# Tuning a minibinder against BolA

The target is the bacterial DNA-binding transcriptional regulator BolA.

Target sequence: MSVGGAMSRRIESKVFDGFHPVHLEVNNESYMHNVPAGAESHFRLLIVSEQFEGKSAVQRHQAVYAILADEVKNDIHALGLQTLTPSEWQADQERNESPECLGDGKAET

Starting binder sequence: SKMEEYAREQAEAVGEAIVEYGLSPEMIYDLLEDVKKEVPDFDEFKKTFLEVLGKILKEAENQ

Backbone model:
Amino acid sequence: MSVGGAMSRRIESKVFDGFHPVHLEVNNESYMHNVPAGAESHFRLLIVSEQFEGKSAVQRHQAVYAILADEVKNDIHALGLQTLTPSEWQADQERNESPECLGDGKAET
Amino acid sequence: SKMEEYAREQAEAVGEAIVEYGLSPEMIYDLLEDVKKEVPDFDEFKKTFLEVLGKILKEAENQ
């Protein structure tokens, strides 16, 4: 979850309204750059939404840019995106935590 | 090639987004990392993508 200033909360709100994500992370990465203290100019987002189903990476990024158009144009300099469907996100978590697929656990997939 | 045609189409779409939204180079490279997962020959894609995108952006500056 995001911990930060007004821009972080604004981004979170717009992304929730635009994509209805099942999971969202908003990280202010401005501190990694030579910017004033408290700056909110560089963000990385993880957006997990069913709305990305069937969309290419370019299409997913464009959809986010459209939702955050004002912020990208006027307020922030960089927006790193990880855009996943719930299925893709679940697969990533399974690879990272436990790859075991025991036979008796498969009924729901 | 078909990869070149695809890369051109994506560069045109992204170029339009850059003109409309003002995307930074960092945002473009981040996008390319995601495309890498989708295409079989990313080096071929990237070469054509960046060449076409560069031309689009140069033409936009001349407006």

All structures and binding outcomes here are computed by a model, not measured.

## The binder's two helices and their connecting loop

Trial 1: What do Ala13Tyr and Tyr21Thr do to the starting binder?

Prediction: Predicted binding is much weaker. In the binder's first helix, the Ala13 backbone hydrogen-bonds to BolA's Gln62, while Tyr21 lies against BolA's Tyr65, Ala66, Ala69 and Lys73. The variant cannot be placed reliably, so its contacts are unknown. Threonine is probably too short to cover that patch, though added bulk at position 13 may also matter.

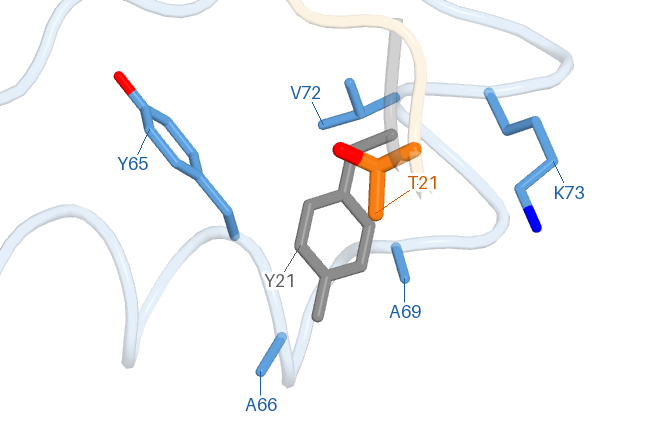
Tyr21Thr near BolA's Tyr65, Ala69 and Lys73, with the old side chain gray, the new one orange and target residues blue. Here and below, any dashes link polar atoms that lie close in one sampled model; the text goes by what most predictions agree on, which may be fewer bonds.

Trial 2: How do Asp30Asn, Leu31Phe and Val35Tyr fare in the second helix?

Prediction: The trio is far inferior by the score. Binder Asp30 forms a salt bridge with target Arg44, touches Gly80 and hydrogen-bonds to the Leu81 backbone. Binder Leu31 meets target Val58 and His61, while the binder's Val35 only grazes the surface. Two new rings may crowd this face, but there is no dependable structure to check.

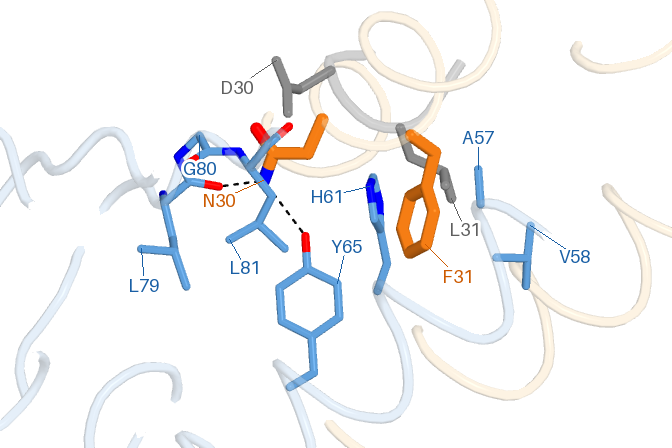
Asp30Asn and Leu31Phe beside BolA's Val58, His61, Gly80 and Leu81.

Trial 3: What about Leu23Ile and Ser24Tyr in the loop, with Asp30Leu?

Prediction: These substitutions are expected to reduce affinity sharply. Binder Leu23 rests on target Tyr65, and binder Ser24 hydrogen-bonds to the backbone of target His77. The variant's placement is uncertain, but it plausibly loses the polar links that positions 24 and 30 make to BolA's backbone.

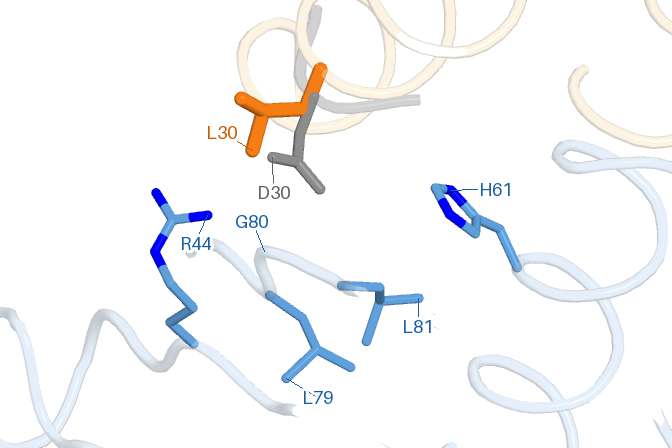
Asp30Leu with BolA's Arg44, Gly80 and Leu81.

Trial 4: How does the first helix respond to Tyr6Leu and Tyr21Trp?

Prediction: Predicted affinity is much lower. Binder Tyr6 only brushes target Ser56, so suspicion falls on the more engaged position 21. Tryptophan is still aromatic, but its larger ring system may fit poorly against BolA's helix. Without a reliable pose, that remains an inference.

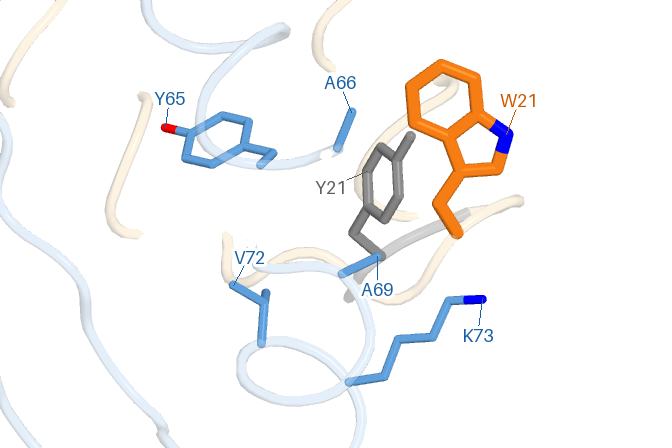
Tyr21Trp laid onto the earlier design's pose, near BolA's Tyr65, Ala66 and Ala69.

Trial 5: What follows from Met27Tyr with Asp30Glu?

Prediction: The pair is predicted to be strongly deleterious. The binder's flexible Met27 fits against target Val72, Ala78 and Leu79, a nonpolar patch that may not suit a rigid ring with a hydroxyl. Glutamate keeps the charge at position 30 but changes its reach. No convincing complex emerges to separate these effects.

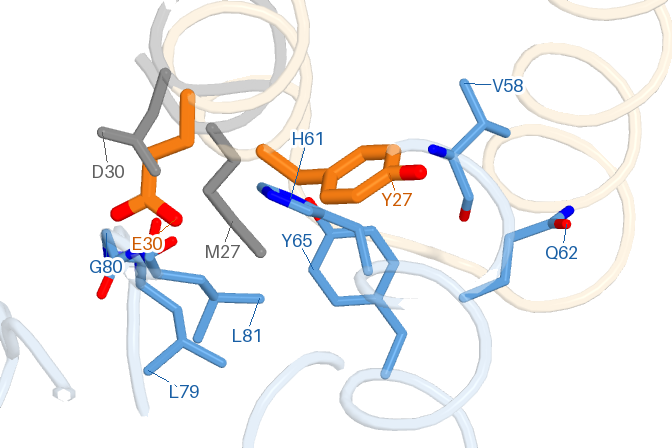
Met27Tyr and Asp30Glu overlaid on the earlier pose, with BolA's His61, Tyr65, Leu79 and Leu81.

Trial 6: What happens with Tyr21Asp and Gly22Ile, where helix meets loop?

Prediction: Binding is predicted to be far weaker. Aspartate puts a small, charged group where a ring covered mostly nonpolar target surface. Binder Gly22 hardly contacts target Val72, but glycine allows turns that isoleucine resists, so the loop may suffer too. The new contacts cannot be assigned.

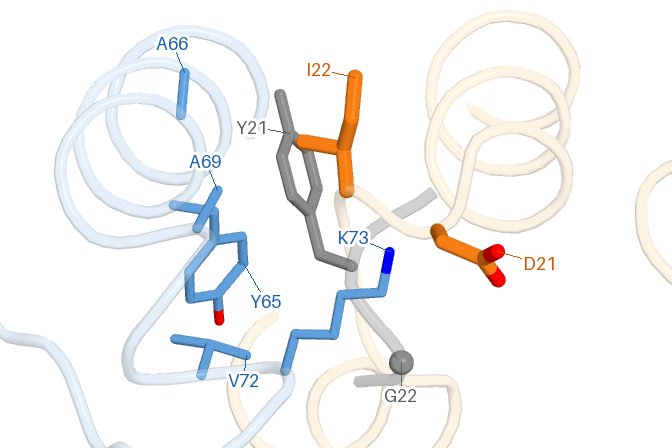
Tyr21Asp and Gly22Ile near BolA's Tyr65, Ala69 and Val72.

## The edges and center of the interface

Trial 7: What is the effect of Glu20Asp and Glu38Met?

Prediction: By the score, this variant is greatly inferior. Binder Glu20 only skims target Lys73, whereas binder Glu38 sits against target Ser56 and Ala57 and hydrogen-bonds to the latter's backbone. Methionine cannot imitate a carboxylate there, a possible explanation that the uncertain structure cannot confirm.

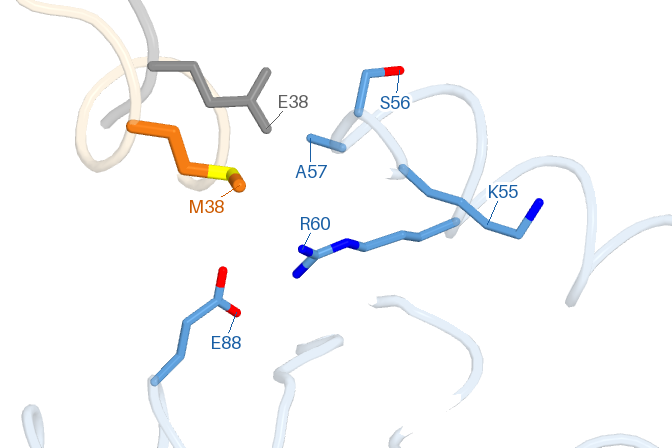
Glu38Met beside BolA's Ser56, Ala57 and Arg60.

Trial 8: How do Met27Phe, Asp34Met and Glu38Gln work together?

Prediction: They are expected to reduce affinity greatly. Binder Asp34 hydrogen-bonds to target His61, a role methionine is poorly equipped for. The other substitutions stiffen the side chain facing target Val72 and Leu79 and remove the charge near target Ala57. With the binding mode unresolved, any could contribute.

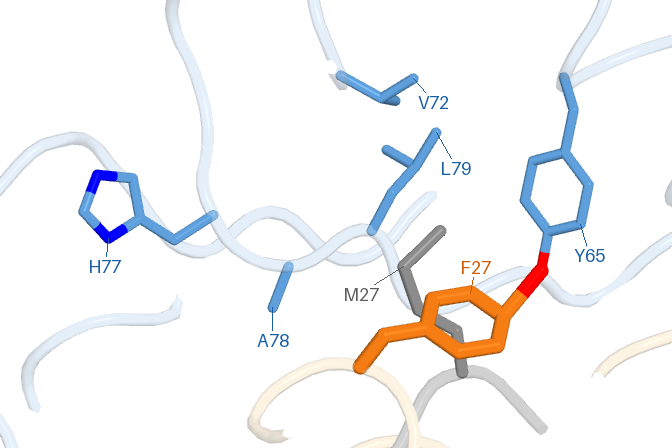
Met27Phe among BolA's Tyr65, Val72, Ala78 and Leu79.

Trial 9: What comes of Ala13Glu with Leu31Phe?

Prediction: The predicted affinity is far lower. Phenylalanine may be too bulky for leucine's place against target Val58 and His61. Glutamate also adds size and charge near target Gln62, and no trustworthy pose shows which matters more.

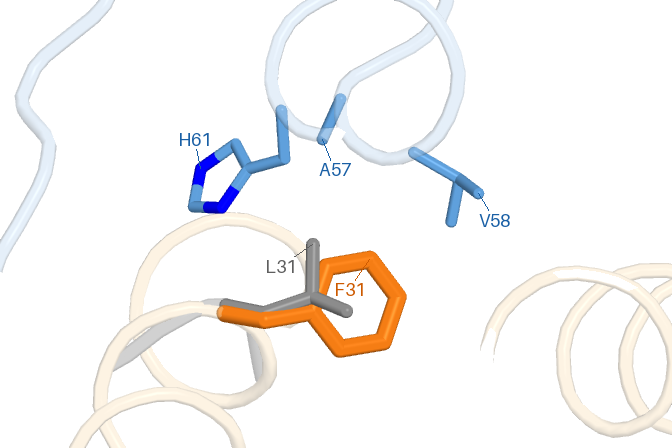
Leu31Phe next to BolA's Ala57, Val58 and His61.

Trial 10: Where do Tyr21Arg, Met27Lys and Leu31Thr lead?

Prediction: This set is predicted to be highly deleterious. The original side chains cover much of BolA's nonpolar surface, including Val58, Ala69 and Leu79. Two charged residues and a small polar one would probably bury it less well, although the variant's own contacts are unclear.

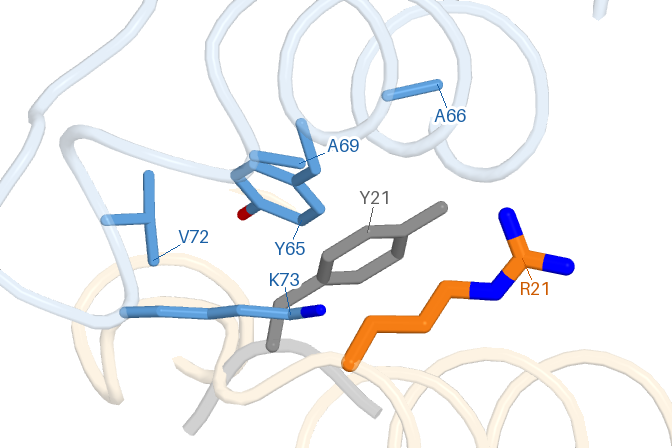
Tyr21Arg placed on the earlier pose, near BolA's Tyr65, Ala69 and Lys73.

Trial 11: What if Glu20Asp is paired with Glu38Arg?

Prediction: Modelled binding is again much weaker. Target Ala57 begins a helix, where exposed backbone NH groups generally welcome an acidic side chain. Arginine would be a poor partner for them. However, the pose is unreliable, and Glu20Asp, shared with trial 7, could contribute to both results.

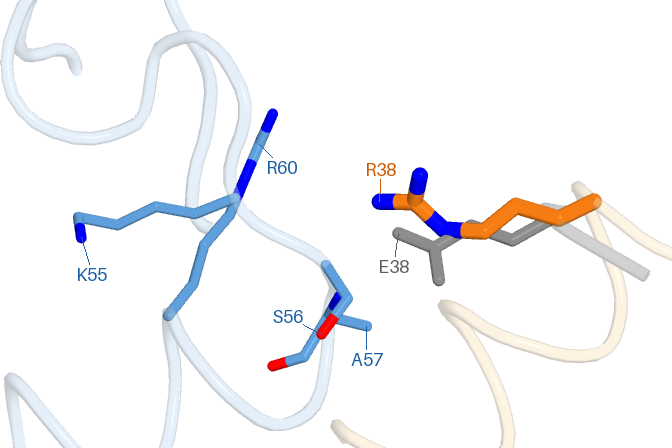
Glu38Arg superimposed on the earlier pose, with BolA's Lys55, Ser56, Ala57 and Arg60.

Trial 12: How do Asp30Asn and Leu31Phe behave when binder Val35 is left alone?

Prediction: The pair is far inferior by the score, so the drop in trial 2 does not require Val35Tyr. Again no clear complex emerges. Leu31Phe recurs in trials 2, 9 and 12, hinting at crowding near target Val58 and His61, though it always has company.

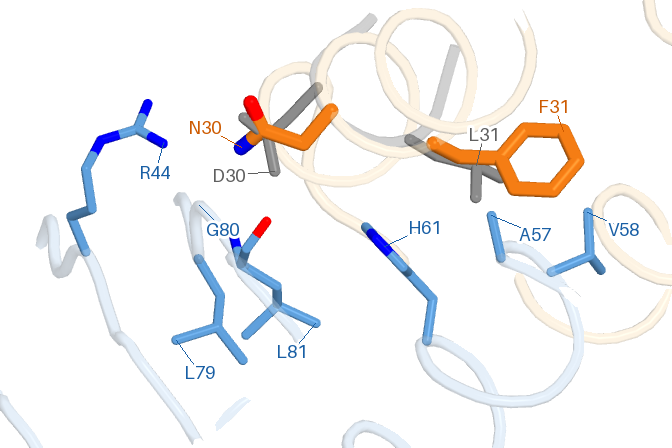
Asp30Asn and Leu31Phe laid onto the earlier pose, beside BolA's Arg44, Val58, His61 and Leu81.

Trial 13: What do Ala13Leu, Glu20Pro and Glu38Trp bring?

Prediction: Affinity is predicted to be much lower, and the starting design remains the running best. Proline may distort the binder's first helix, leucine adds bulk near target Gln62, and tryptophan removes the carboxylate near target Ala57. The model offers no firm placement to decide among them.

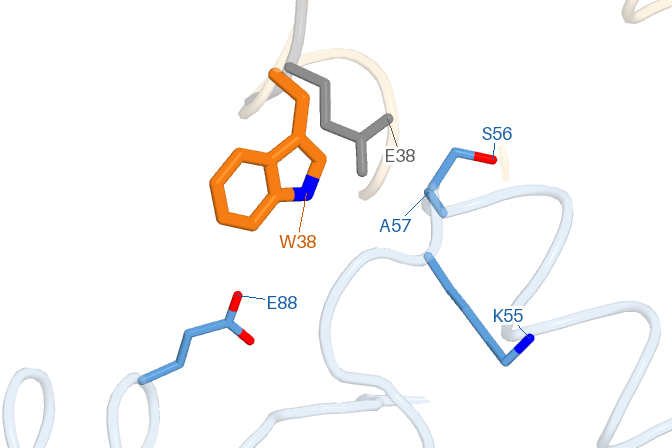
Glu38Trp near BolA's Lys55, Ser56 and Ala57.

## Around BolA's His61, Tyr65 and neighboring strands

Trial 14: How does the binder fare with Ala17Ser and Asp30Tyr?

Prediction: Predicted binding is stronger, and this variant becomes the running best. Binder Ala17 scarcely reaches target Gln62, but serine hydrogen-bonds to it and also touches target Tyr65. Binder Tyr30 trades the salt bridge and the bond to target Leu81 for a hydrogen bond and packing with target Arg44, while still touching Gly80. Binder Asp34 also gains packing against target His61. Either substitution could supply the gain.

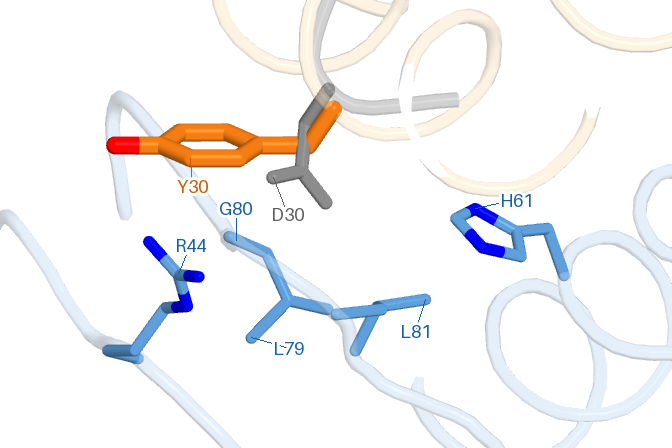
Asp30Tyr with BolA's Arg44, Leu79, Gly80 and Leu81.

Trial 15: On this new background, what do Leu23His and Asp34Ser do?

Prediction: They are predicted to be severely deleterious. In the running best, Asp34 hydrogen-bonds to target His61 and Thr83, which serine may be too short to reach. Histidine also puts a more polar group where leucine met target Tyr65. Neither new side chain can be positioned with confidence.

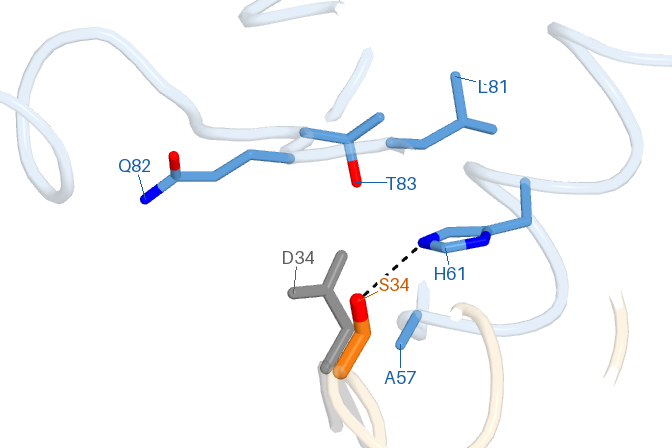
Asp34Ser near BolA's His61, Leu81 and Thr83.

Trial 16: And Ser24Asp with Leu31Tyr?

Prediction: Computed affinity is far lower. Aspartate may fail to reproduce serine's hydrogen bond to the target's His77 backbone, and tyrosine brings another large ring toward target Val58 and His61. The structure is too uncertain to confirm either idea.

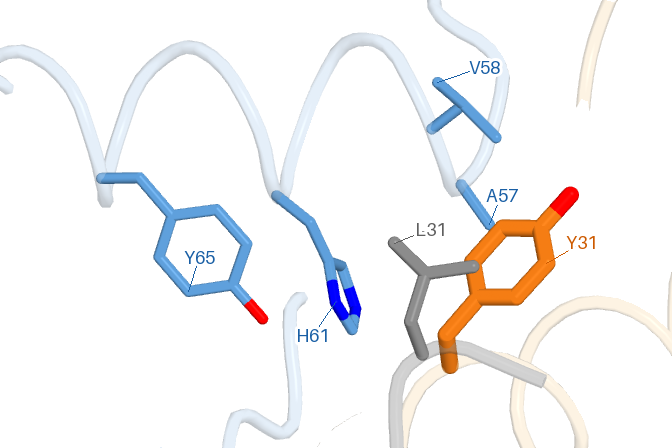
Leu31Tyr beside BolA's Val58, His61 and Tyr65.

Trial 17: What results from Ser17Leu and Leu31Ile?

Prediction: The pair is expected to enhance affinity, and both substitutions join Tyr30 in the running best. Binder Leu17 gives up serine's hydrogen bond and packs against target Gln62 and Tyr65. Binder Ile31 keeps contact with target His61 but shifts from Val58 to Tyr65, while binder Asp34 loses its packing against His61. More nonpolar coverage of target Tyr65 is a plausible reason, and both substitutions could provide it.

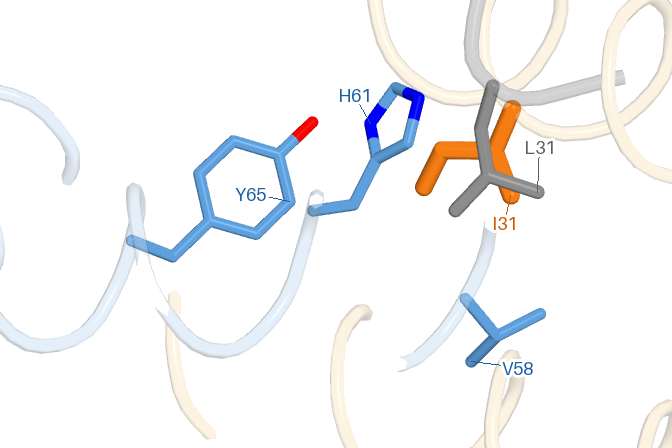
Leu31Ile among BolA's Val58, His61 and Tyr65.

Trial 18: What happens when Met27Phe accompanies the reversion Tyr30Asp?

Prediction: The variant is inferior by the score and is not kept. Binder Phe27 contacts target His61 and Tyr65, leaving methionine's patch of Val72, Ala78 and Leu79. Binder Tyr30 had rested on target Arg44, Leu79 and Gly80, whereas Asp30 only grazes Arg44.

Elsewhere, binder Tyr21 exchanges target Ala66 for Val72, and binder Ile31 gains target Val58. Binder Glu26 loses contact with target Ala78, and binder Asp34 loses its hydrogen bond to target His61. Together, these changes suggest a shifted second helix.

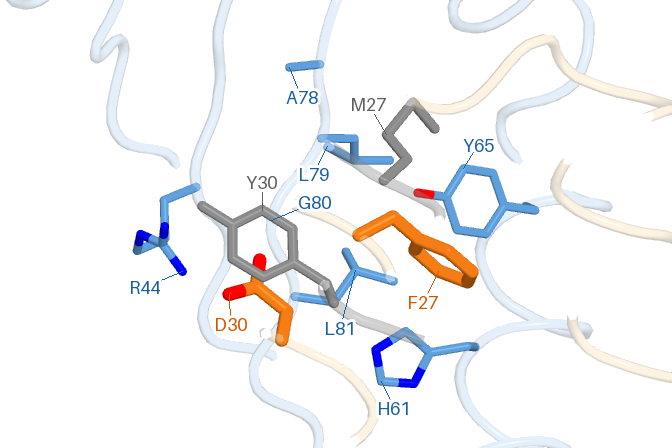
Met27Phe and Tyr30Asp with BolA's Arg44, His61, Tyr65 and Leu79.

Trial 19: How does Glu20Ala combine with the reversions Tyr30Asp and Ile31Leu?

Prediction: The combination is predicted to be beneficial and becomes the running best. Binder Asp30 touches target Gly80 and regains its bond to the Leu81 backbone, though not the salt bridge. Binder Leu31 returns to target Val58 and His61. Binder Ala20, like the glutamate before it, only skims target Lys73, while binder Val14 and Tyr21 lose contact with target Val58 and Lys73, respectively. These contacts do not readily explain the gain.

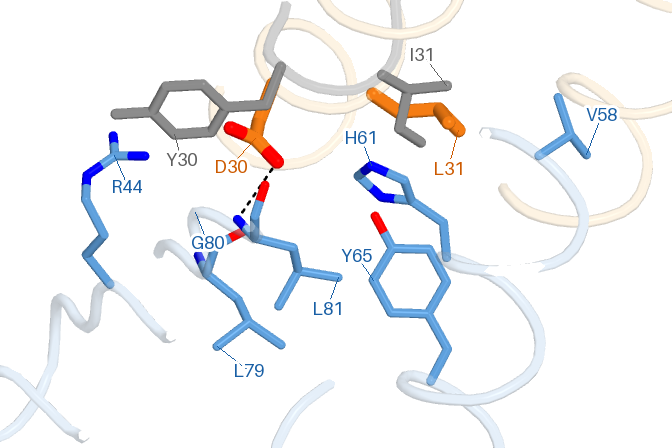
Tyr30Asp and Ile31Leu beside BolA's Val58, His61, Gly80 and Leu81.

## The whole interface

The overall best design comes from trial 19: SKMEEYAREQAEAVGELIVAYGLSPEMIYDLLEDVKKEVPDFDEFKKTFLEVLGKILKEAENQ

Its predicted binding is much stronger than that of the starting design. Because positions 30 and 31 revert, the only net substitutions are Ala17Leu and Glu20Ala, and no trial tests either alone.

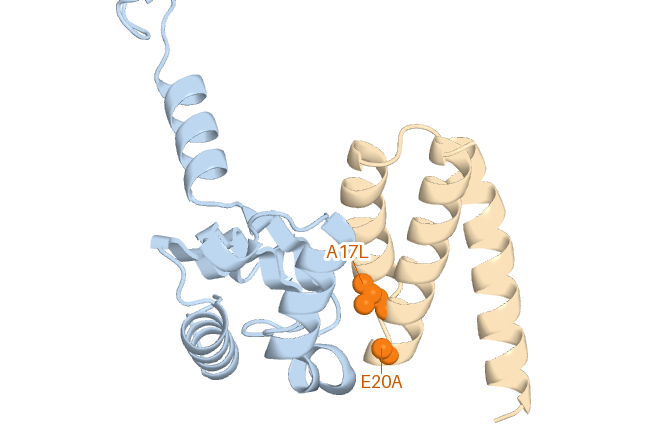
The whole final complex, with BolA pale blue, the binder pale orange and side chains that differ from the start as orange spheres.

The predictions favor a binder with a closely fitted, largely nonpolar center. Its Leu17, Tyr21 and Leu23 gather around target Tyr65. A flexible Met27 lies against target Val72 and the stretch from Ile76 to Leu79, and an aliphatic residue at position 31, leucine or isoleucine, meets target His61. At peripheral position 20, alanine suffices.

Around that center, they favor hydrogen bonds from the binder's Ser24, Glu26, Asp34 and Glu38 to, respectively, BolA's His77 backbone, His42, His61 and Ala57 backbone. Position 30 can hold aspartate bonded to the target's Leu81 backbone or tyrosine lying against its Arg44, so the salt bridge appears dispensable.

Since every trial combines substitutions, the cautions are tentative. The predictions disfavor variants that replace the binder's Tyr21 or Met27, put an aromatic ring at position 31, enlarge Ala13, or give up Ser24, Asp34 or Glu38.